Nanobody variants against a Eubacteriales RNA-binding protein

The target was an RNA-binding protein from Eubacteriales: MWDSNDNYDVRDGARGVVRDTCRKGLILALENGQEAFAFFSGLLPGTEVFCTVLKPSNENLRMLVSVDAVLEEDLAA

The starting nanobody, numbered sequentially along its chain, was: QVQLQESGGGLVQAGGSLRLSCTTSGFTYSIESISWFRQAPGEEREFVGAIWLLIDLTDYADSVKGRFTISRDNAKNTFYLQMNSLKTEDTAVYYCAKGKYADVKDNENFYDYWGQGTQVTVSS

Predicted complex (target, then binder):
């Protein structure tokens, strides 16, 4: 028996700021105060992004997010 | 308790190949990434390469790219470093390492779990 909605729930969207970079990834500070990781490259620290939570954090994993949009790139002062 | 153990090191002539293994134990969760490092005498540990399991991605230091390949064996919780076209400058003790998170960084201080290391000696 199927629910009338065939999609699973979309994870919450969150705003975040690039805090640091590492190999093949970004470490983000989310607006709720949590740190997150995304498999995404090429953004400078300070850049704002919109992300979707893919997996919650645990002892062995930062909260995993996808970068959905770059809201504004931070230009070097 | 997470434990890592390397094996497969030895003496090989330049141009030869070796495959190193990193066997993992004590994990209650899926491993998210494993990194390989090496250390020549008198030097700090140097990043060699890493694998991220969530997205099946690998990355390598420029000095080994194209010659080394990281892979895994899900049935045994074992990760491999295949080293081809070995050079004398590849002589080092090789380590596998895991940090707390999936982050991969060149700085060895970010890693909490290390194996004992396995010696690779490449003779000319």
């Amino acid at each position: 028996m199927w629910d009338s909605n065939d999609n699973y729930d979309v994870r919450d969207g969150a705003r975040g700021v690039v805090r640091d970079t590492c190999r093949k990834g970004l470490i983000l500070a989310l607006e709720n105060g949590q740190e997150a990781f995304a498999f995404f490259s090429g953004l400078l620290p300070g850049t704002e992004v919109f992300c979707t939570v893919l997996k919650p954090s645990n002892e062995n994993l930062r909260m995993l997010v996808s970068v959905d949009a770059v809201l504004e790139e931070d230009l070097a002062a | 308790q997470v434990q890592l153990q390397e094996s497969g090191g030895g003496l090989v002539q330049a141009g030869g190949s070796l495959r190193l293994s990193c066997t993992t134990s004590g994990f209650t969760y899926s491993i998210e990434s494993i990194s390989w490092f090496r250390q020549a005498p008198g030097e700090e540990r140097e990043f060699v390469g890493a694998i991220w399991l969530l997205i099946d991605l690998t990355d390598y230091a420029d000095s080994v790219k194209g010659r080394f390949t990281i892979s895994r064996d899900n049935a045994k919780n074992t990760f491999y470093l295949q080293m081809n076209s070995l050079k004398t400058e590849d002589t080092a003790v090789y380590y596998c390492a895991k940090g707390k998170y999936a982050d991969v960084k060149d700085n060895e201080n970010f890693y909490d779990y290390w194996g004992q290391g396995t010696q690779v000696t490449v003779s000319s």

All structures were computed, so every effect on binding is a prediction rather than a measurement.

The first variant changed the binder's Ile55 to Val in CDR2, and the modelled interface was about as good as that of the starting design, which remained the reference. Either side chain lay against target Phe39, suggesting that this contact tolerated a smaller hydrophobic group. Elsewhere, binder Asp103 stopped packing against target Arg62.

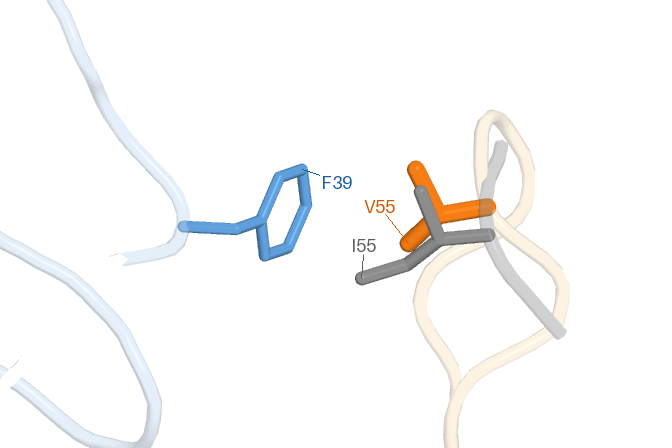
Ile55 to Val beside target Phe39, with the old side chain gray, the new one orange and the target blue. Here and below, any dashes link polar atoms that lie close in one sampled model; the text goes by what most predictions agree on, which may be fewer bonds.

Next came Trp52 to Pro in CDR2 with Ala102 to Ser in CDR3, giving an expected weaker binder. The broad tryptophan ring had covered target Arg23, Lys24 and Phe39, while the alanine only grazed target Asn60 and Leu61. The variant could not be placed reliably. Losing the ring was a plausible cause, though the replacements were not separated.

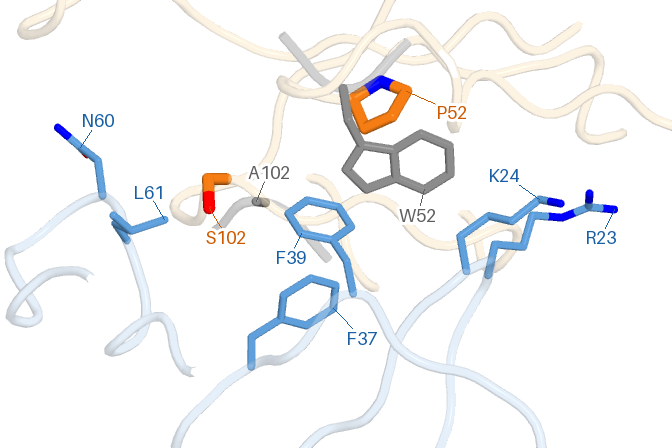
Trp52 to Pro and Ala102 to Ser on the reference pose, near target Arg23, Lys24, Phe39 and Asn60.

With Asp103 to Ser and Lys105 to Arg, both in CDR3, the modelled interface deteriorated sharply. The aspartate had formed a salt bridge with target Arg62, and the lysine another with target Asp20 while resting on Cys22. No dependable pose emerged. Serine removed a charge, and arginine kept one in a different shape, so either might have disturbed the pairing.

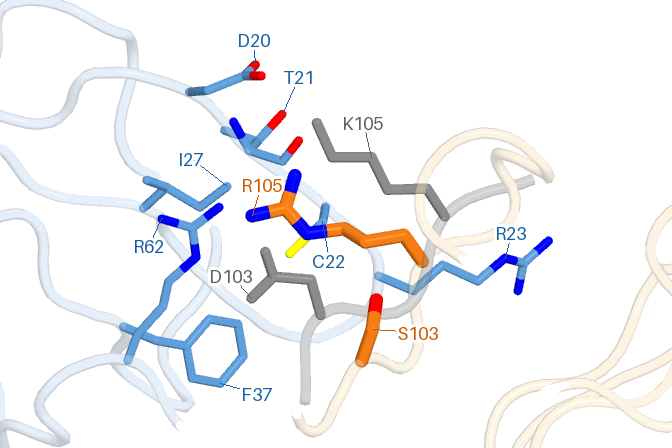
Asp103 to Ser and Lys105 to Arg on the reference pose, near target Asp20, Cys22 and Arg62.

Changing Ala102 to Tyr and Asp103 to Ile made the nanobody less likely to bind, by the model. Its placement was uncertain, but isoleucine could not keep the salt bridge to target Arg62, and tyrosine may have been too bulky for the alanine's site.

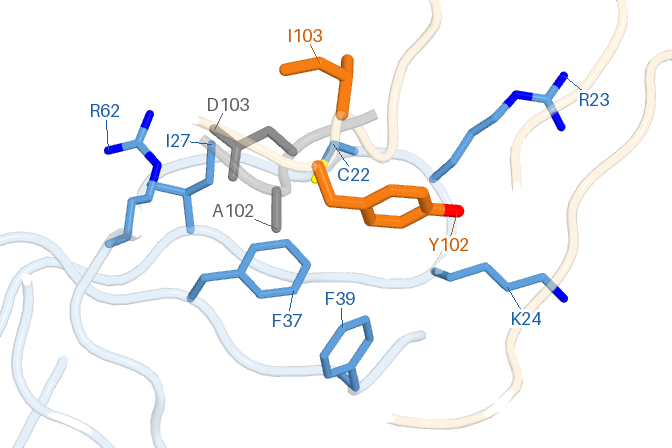
Ala102 to Tyr and Asp103 to Ile on the reference pose, near target Phe37, Phe39 and Arg62.

Glu32 to Tyr in CDR1, paired with Asp59 to Glu in CDR2, was expected to give a much weaker binder. Glu32 had leaned on target Leu61, and Asp59 had paired with target Arg23 while touching Lys24. A longer acid or a bulky ring might have fitted poorly, but there was no trustworthy pose to settle it.

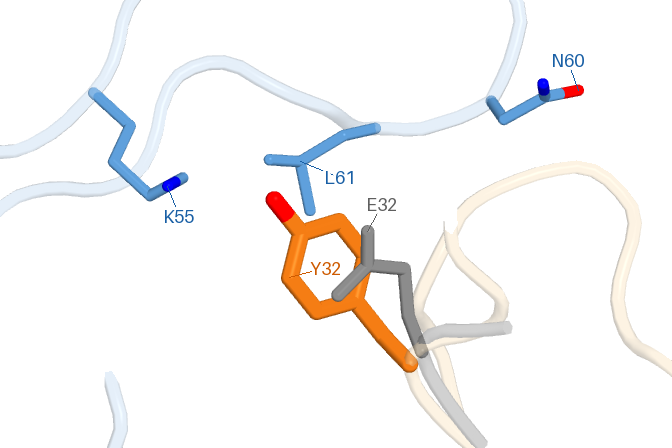
Glu32 to Tyr on the reference pose, near target Lys55, Asn60 and Leu61.

The next variant combined Ile55 to Phe with Asp103 to Glu, and the modelled interface improved. Phe55 stayed against target Phe39. Glu103 kept the salt bridge to target Arg62 and also reached the target's strand residues Cys22, Ile27 and Phe37, probably thanks to its extra methylene. Binder Leu57 shifted from target Lys24 to Phe39. Neither replacement could be credited alone, and both entered the new reference.

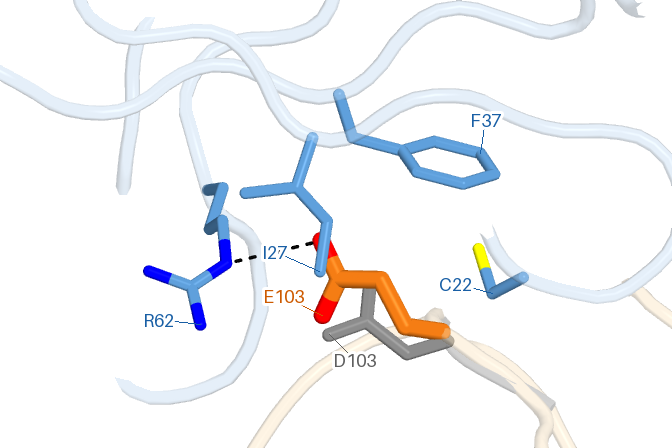
Asp103 to Glu among target Cys22, Ile27, Phe37 and Arg62.

Asp59 to Gly, together with Tyr101 to Asn in CDR3, left the nanobody far less likely to bind, by the model. Glycine removed the acid facing target Arg23, and asparagine lacked the ring that had lain along target Asn60, Leu61 and Arg62. Either loss could explain why no convincing pose was found.

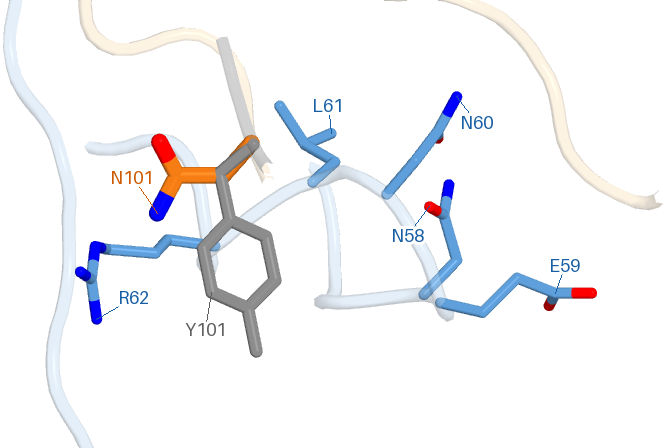
Tyr101 to Asn on the reference pose, beside target residues Asn58 through Arg62.

The modelled interface deteriorated with Ile31 to Leu in CDR1 and Tyr101 to Glu. The isoleucine had only brushed target Asn60, whereas the tyrosine had lain along that loop. Trading its ring for a charge may have been costly, although the pose was unresolved and leucine could have contributed.

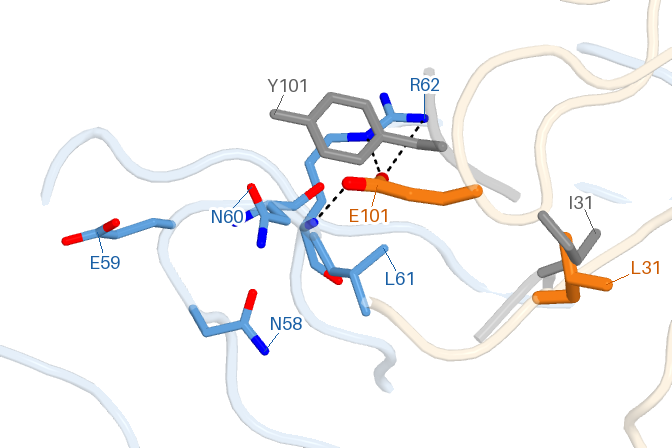
Ile31 to Leu and Tyr101 to Glu beside target residues Asn58 through Arg62.

A single replacement in CDR1, Tyr29 to Pro, was expected to make a much stronger binder. The tyrosine had rested on target Glu59 and Asn60. Proline instead met target Asn58 and made a backbone hydrogen bond to Asn60, which also gained a hydrogen bond from binder Lys98. Proline restricts the backbone and may have held CDR1 in a shape suited to this target loop. This variant became the reference.

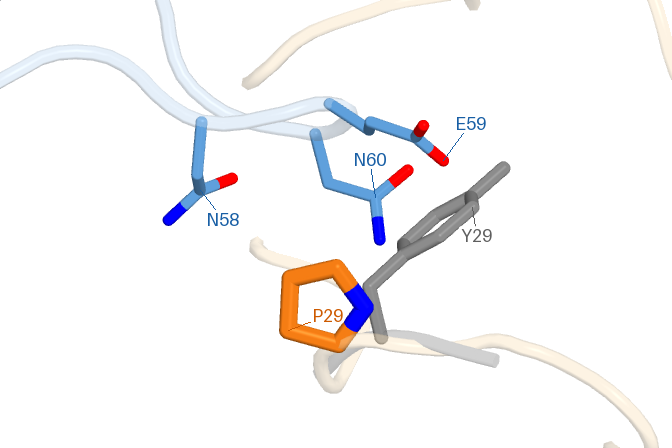
Tyr29 to Pro beside target Asn58, Glu59 and Asn60.

When Ile31 to Ala followed, the modelled interface deteriorated greatly. The isoleucine had hardly touched target Asn60, and alanine made no lasting contact. Yet binder Pro29 lost its hold on target Asn58 and Asn60, and binder Leu54 left target Leu64. Ile31 therefore seemed to matter indirectly, perhaps by supporting the shape of CDR1.

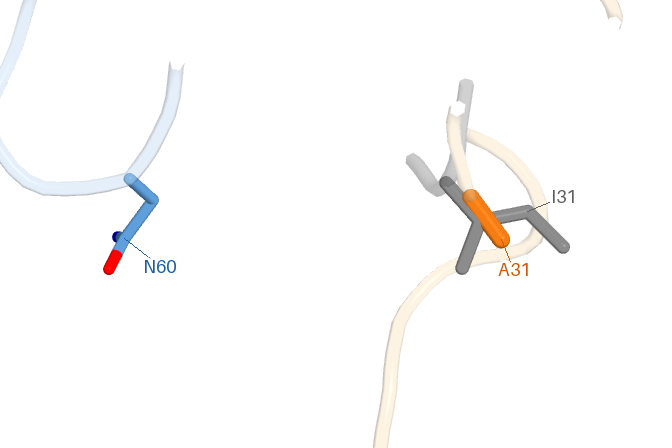
Ile31 to Ala near target Asn60.

Combining Ile31 to Ala with Phe55 to Ile made binding far less likely, by the model. Ala31 now touched target Leu61, Ile55 still met target Phe39, and binder Leu54 gained target Lys55. However, the binder's Pro29 contacts vanished again, and its Glu32 parted from target Asn60, consistent with the damage from the alanine alone.

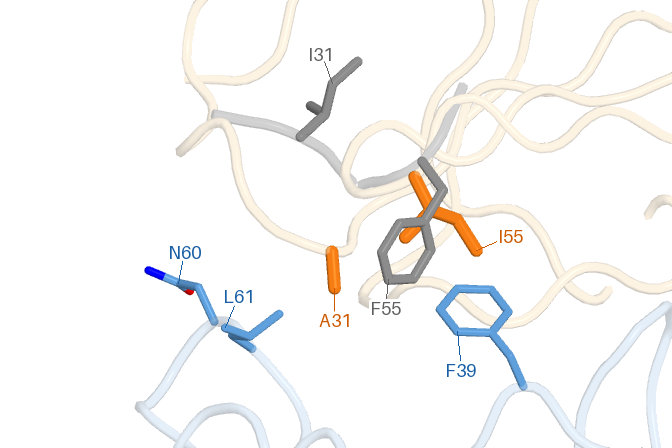
Ile31 to Ala and Phe55 to Ile with target Phe39, Asn60 and Leu61.

Trp52 to Asn produced an expected weaker binder. The small polar side chain kept no steady contact where the ring had covered target Arg23, Lys24 and Phe39. Binder Phe55 picked up target Phe37 and Leu61, but binder Pro29 traded target Asn58 and Asn60 for Glu59, and binder Glu32 also lost Asn60. The effect apparently spread well beyond CDR2.

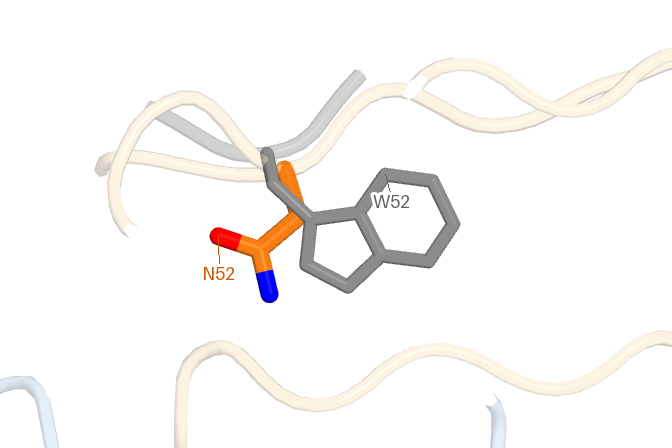
Trp52 to Asn, with the reference binder laid onto the variant's pose.

With Tyr101 to Ile alone, the modelled interface deteriorated severely. No reliable pose remained to compare with the tyrosine's packing along target Asn60, Leu61 and Arg62. Hydrophobicity alone seemed insufficient here, and the loop probably favored a flat aromatic surface over a branched one.

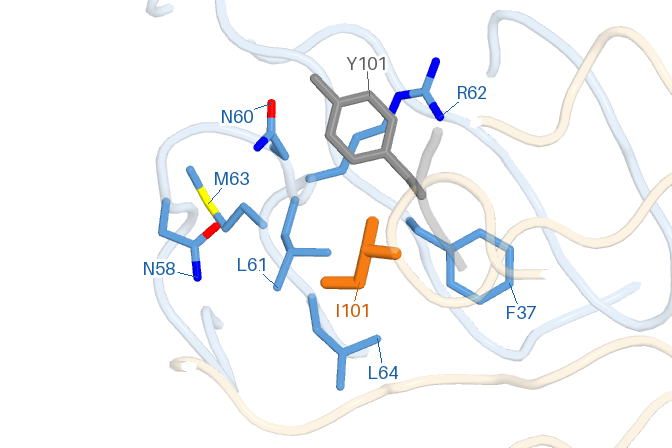
Tyr101 to Ile near target Phe37, Asn60, Leu61 and Arg62.

A much weaker binder was expected from Trp52 to Tyr with Tyr101 to Asn. Position 52 stayed aromatic but offered less surface to target Arg23, Lys24 and Phe39, while position 101 again lost its ring. With the pose uncertain and the replacements combined, it stayed open whether tyrosine could serve at 52.

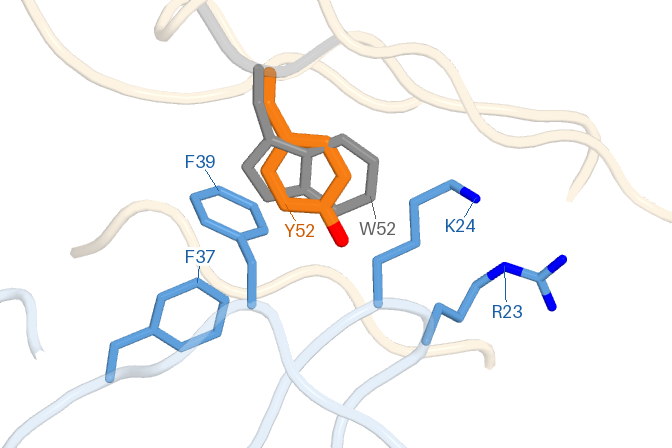
Trp52 to Tyr near target Arg23, Lys24, Phe37 and Phe39.

Phe55 to Ile with Ala102 to Ile made the nanobody more likely to bind, by the model. The alanine had only skimmed target Phe37, Asn60 and Leu61. Ile102 nestled against target Phe37, Phe39 and Leu61, and its backbone hydrogen-bonded to that of Asn60. Ile55 kept target Phe39, and binder Leu54 gained target Lys55. Filling the hydrophobic patch was the likely benefit, though it was not isolated. Both replacements passed into the reference.

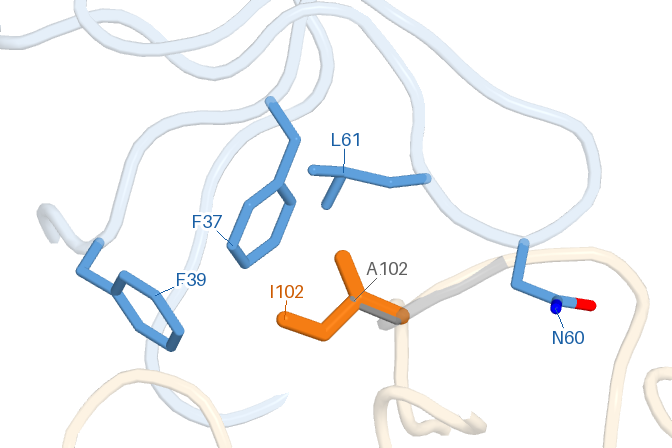
Ala102 to Ile among target Phe37, Phe39, Asn60 and Leu61.

After Glu103 to Tyr, the modelled interface deteriorated steeply. The glutamate's salt bridge to target Arg62 and its packing with Cys22, Ile27 and Phe37 disappeared. The nanobody adopted a different pose, with Tyr103 against target Phe40 and Val67 through Val70, including a backbone hydrogen bond to Val70. This suggested that the acid had helped to anchor the original pose.

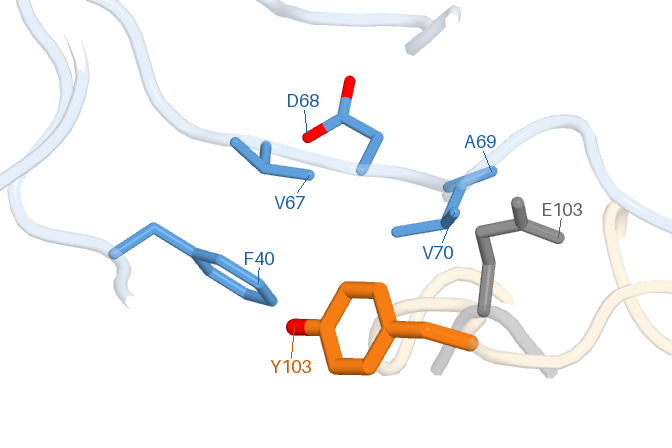
Glu103 to Tyr near target Phe40 and Val67 through Val70, with the reference binder laid onto the variant's pose.

The best design thus carried Tyr29 to Pro, Ala102 to Ile and Asp103 to Glu, with position 55 back at isoleucine. It was expected to be a much stronger binder than the start, and its sequence was: QVQLQESGGGLVQAGGSLRLSCTTSGFTPSIESISWFRQAPGEEREFVGAIWLLIDLTDYADSVKGRFTISRDNAKNTFYLQMNSLKTEDTAVYYCAKGKYIEVKDNENFYDYWGQGTQVTVSS

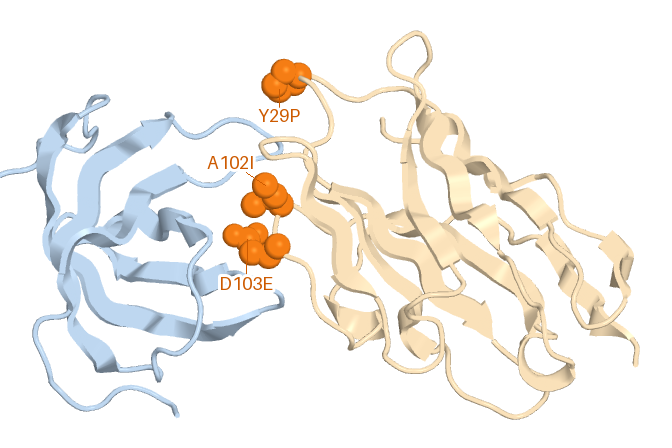
The final complex, with the target pale blue, the binder pale orange and side chains that differ from the start as orange spheres.

Overall, the predictions favored a binder that matched the target's charges and covered the hydrophobic surface beside them. Binder Asp59 and Asp106 paired with target Arg23, binder Lys105 with target Asp20, and the longer acid at 103 with target Arg62. The preferred packing came from tryptophan at 52, tyrosine at 101 and a branched hydrophobic side chain at 102, while position 55 accepted several hydrophobic residues against target Phe39. The target loop around Asn60 was best held with proline at binder position 29 and isoleucine retained at 31.

The predictions argued against removing the rings at 52 and 101 or shrinking Ile31 to alanine, despite its slight contact with the target. Every variant that gave up the acid at 103 or altered Asp59 also fared worse, although most of those carried a second replacement.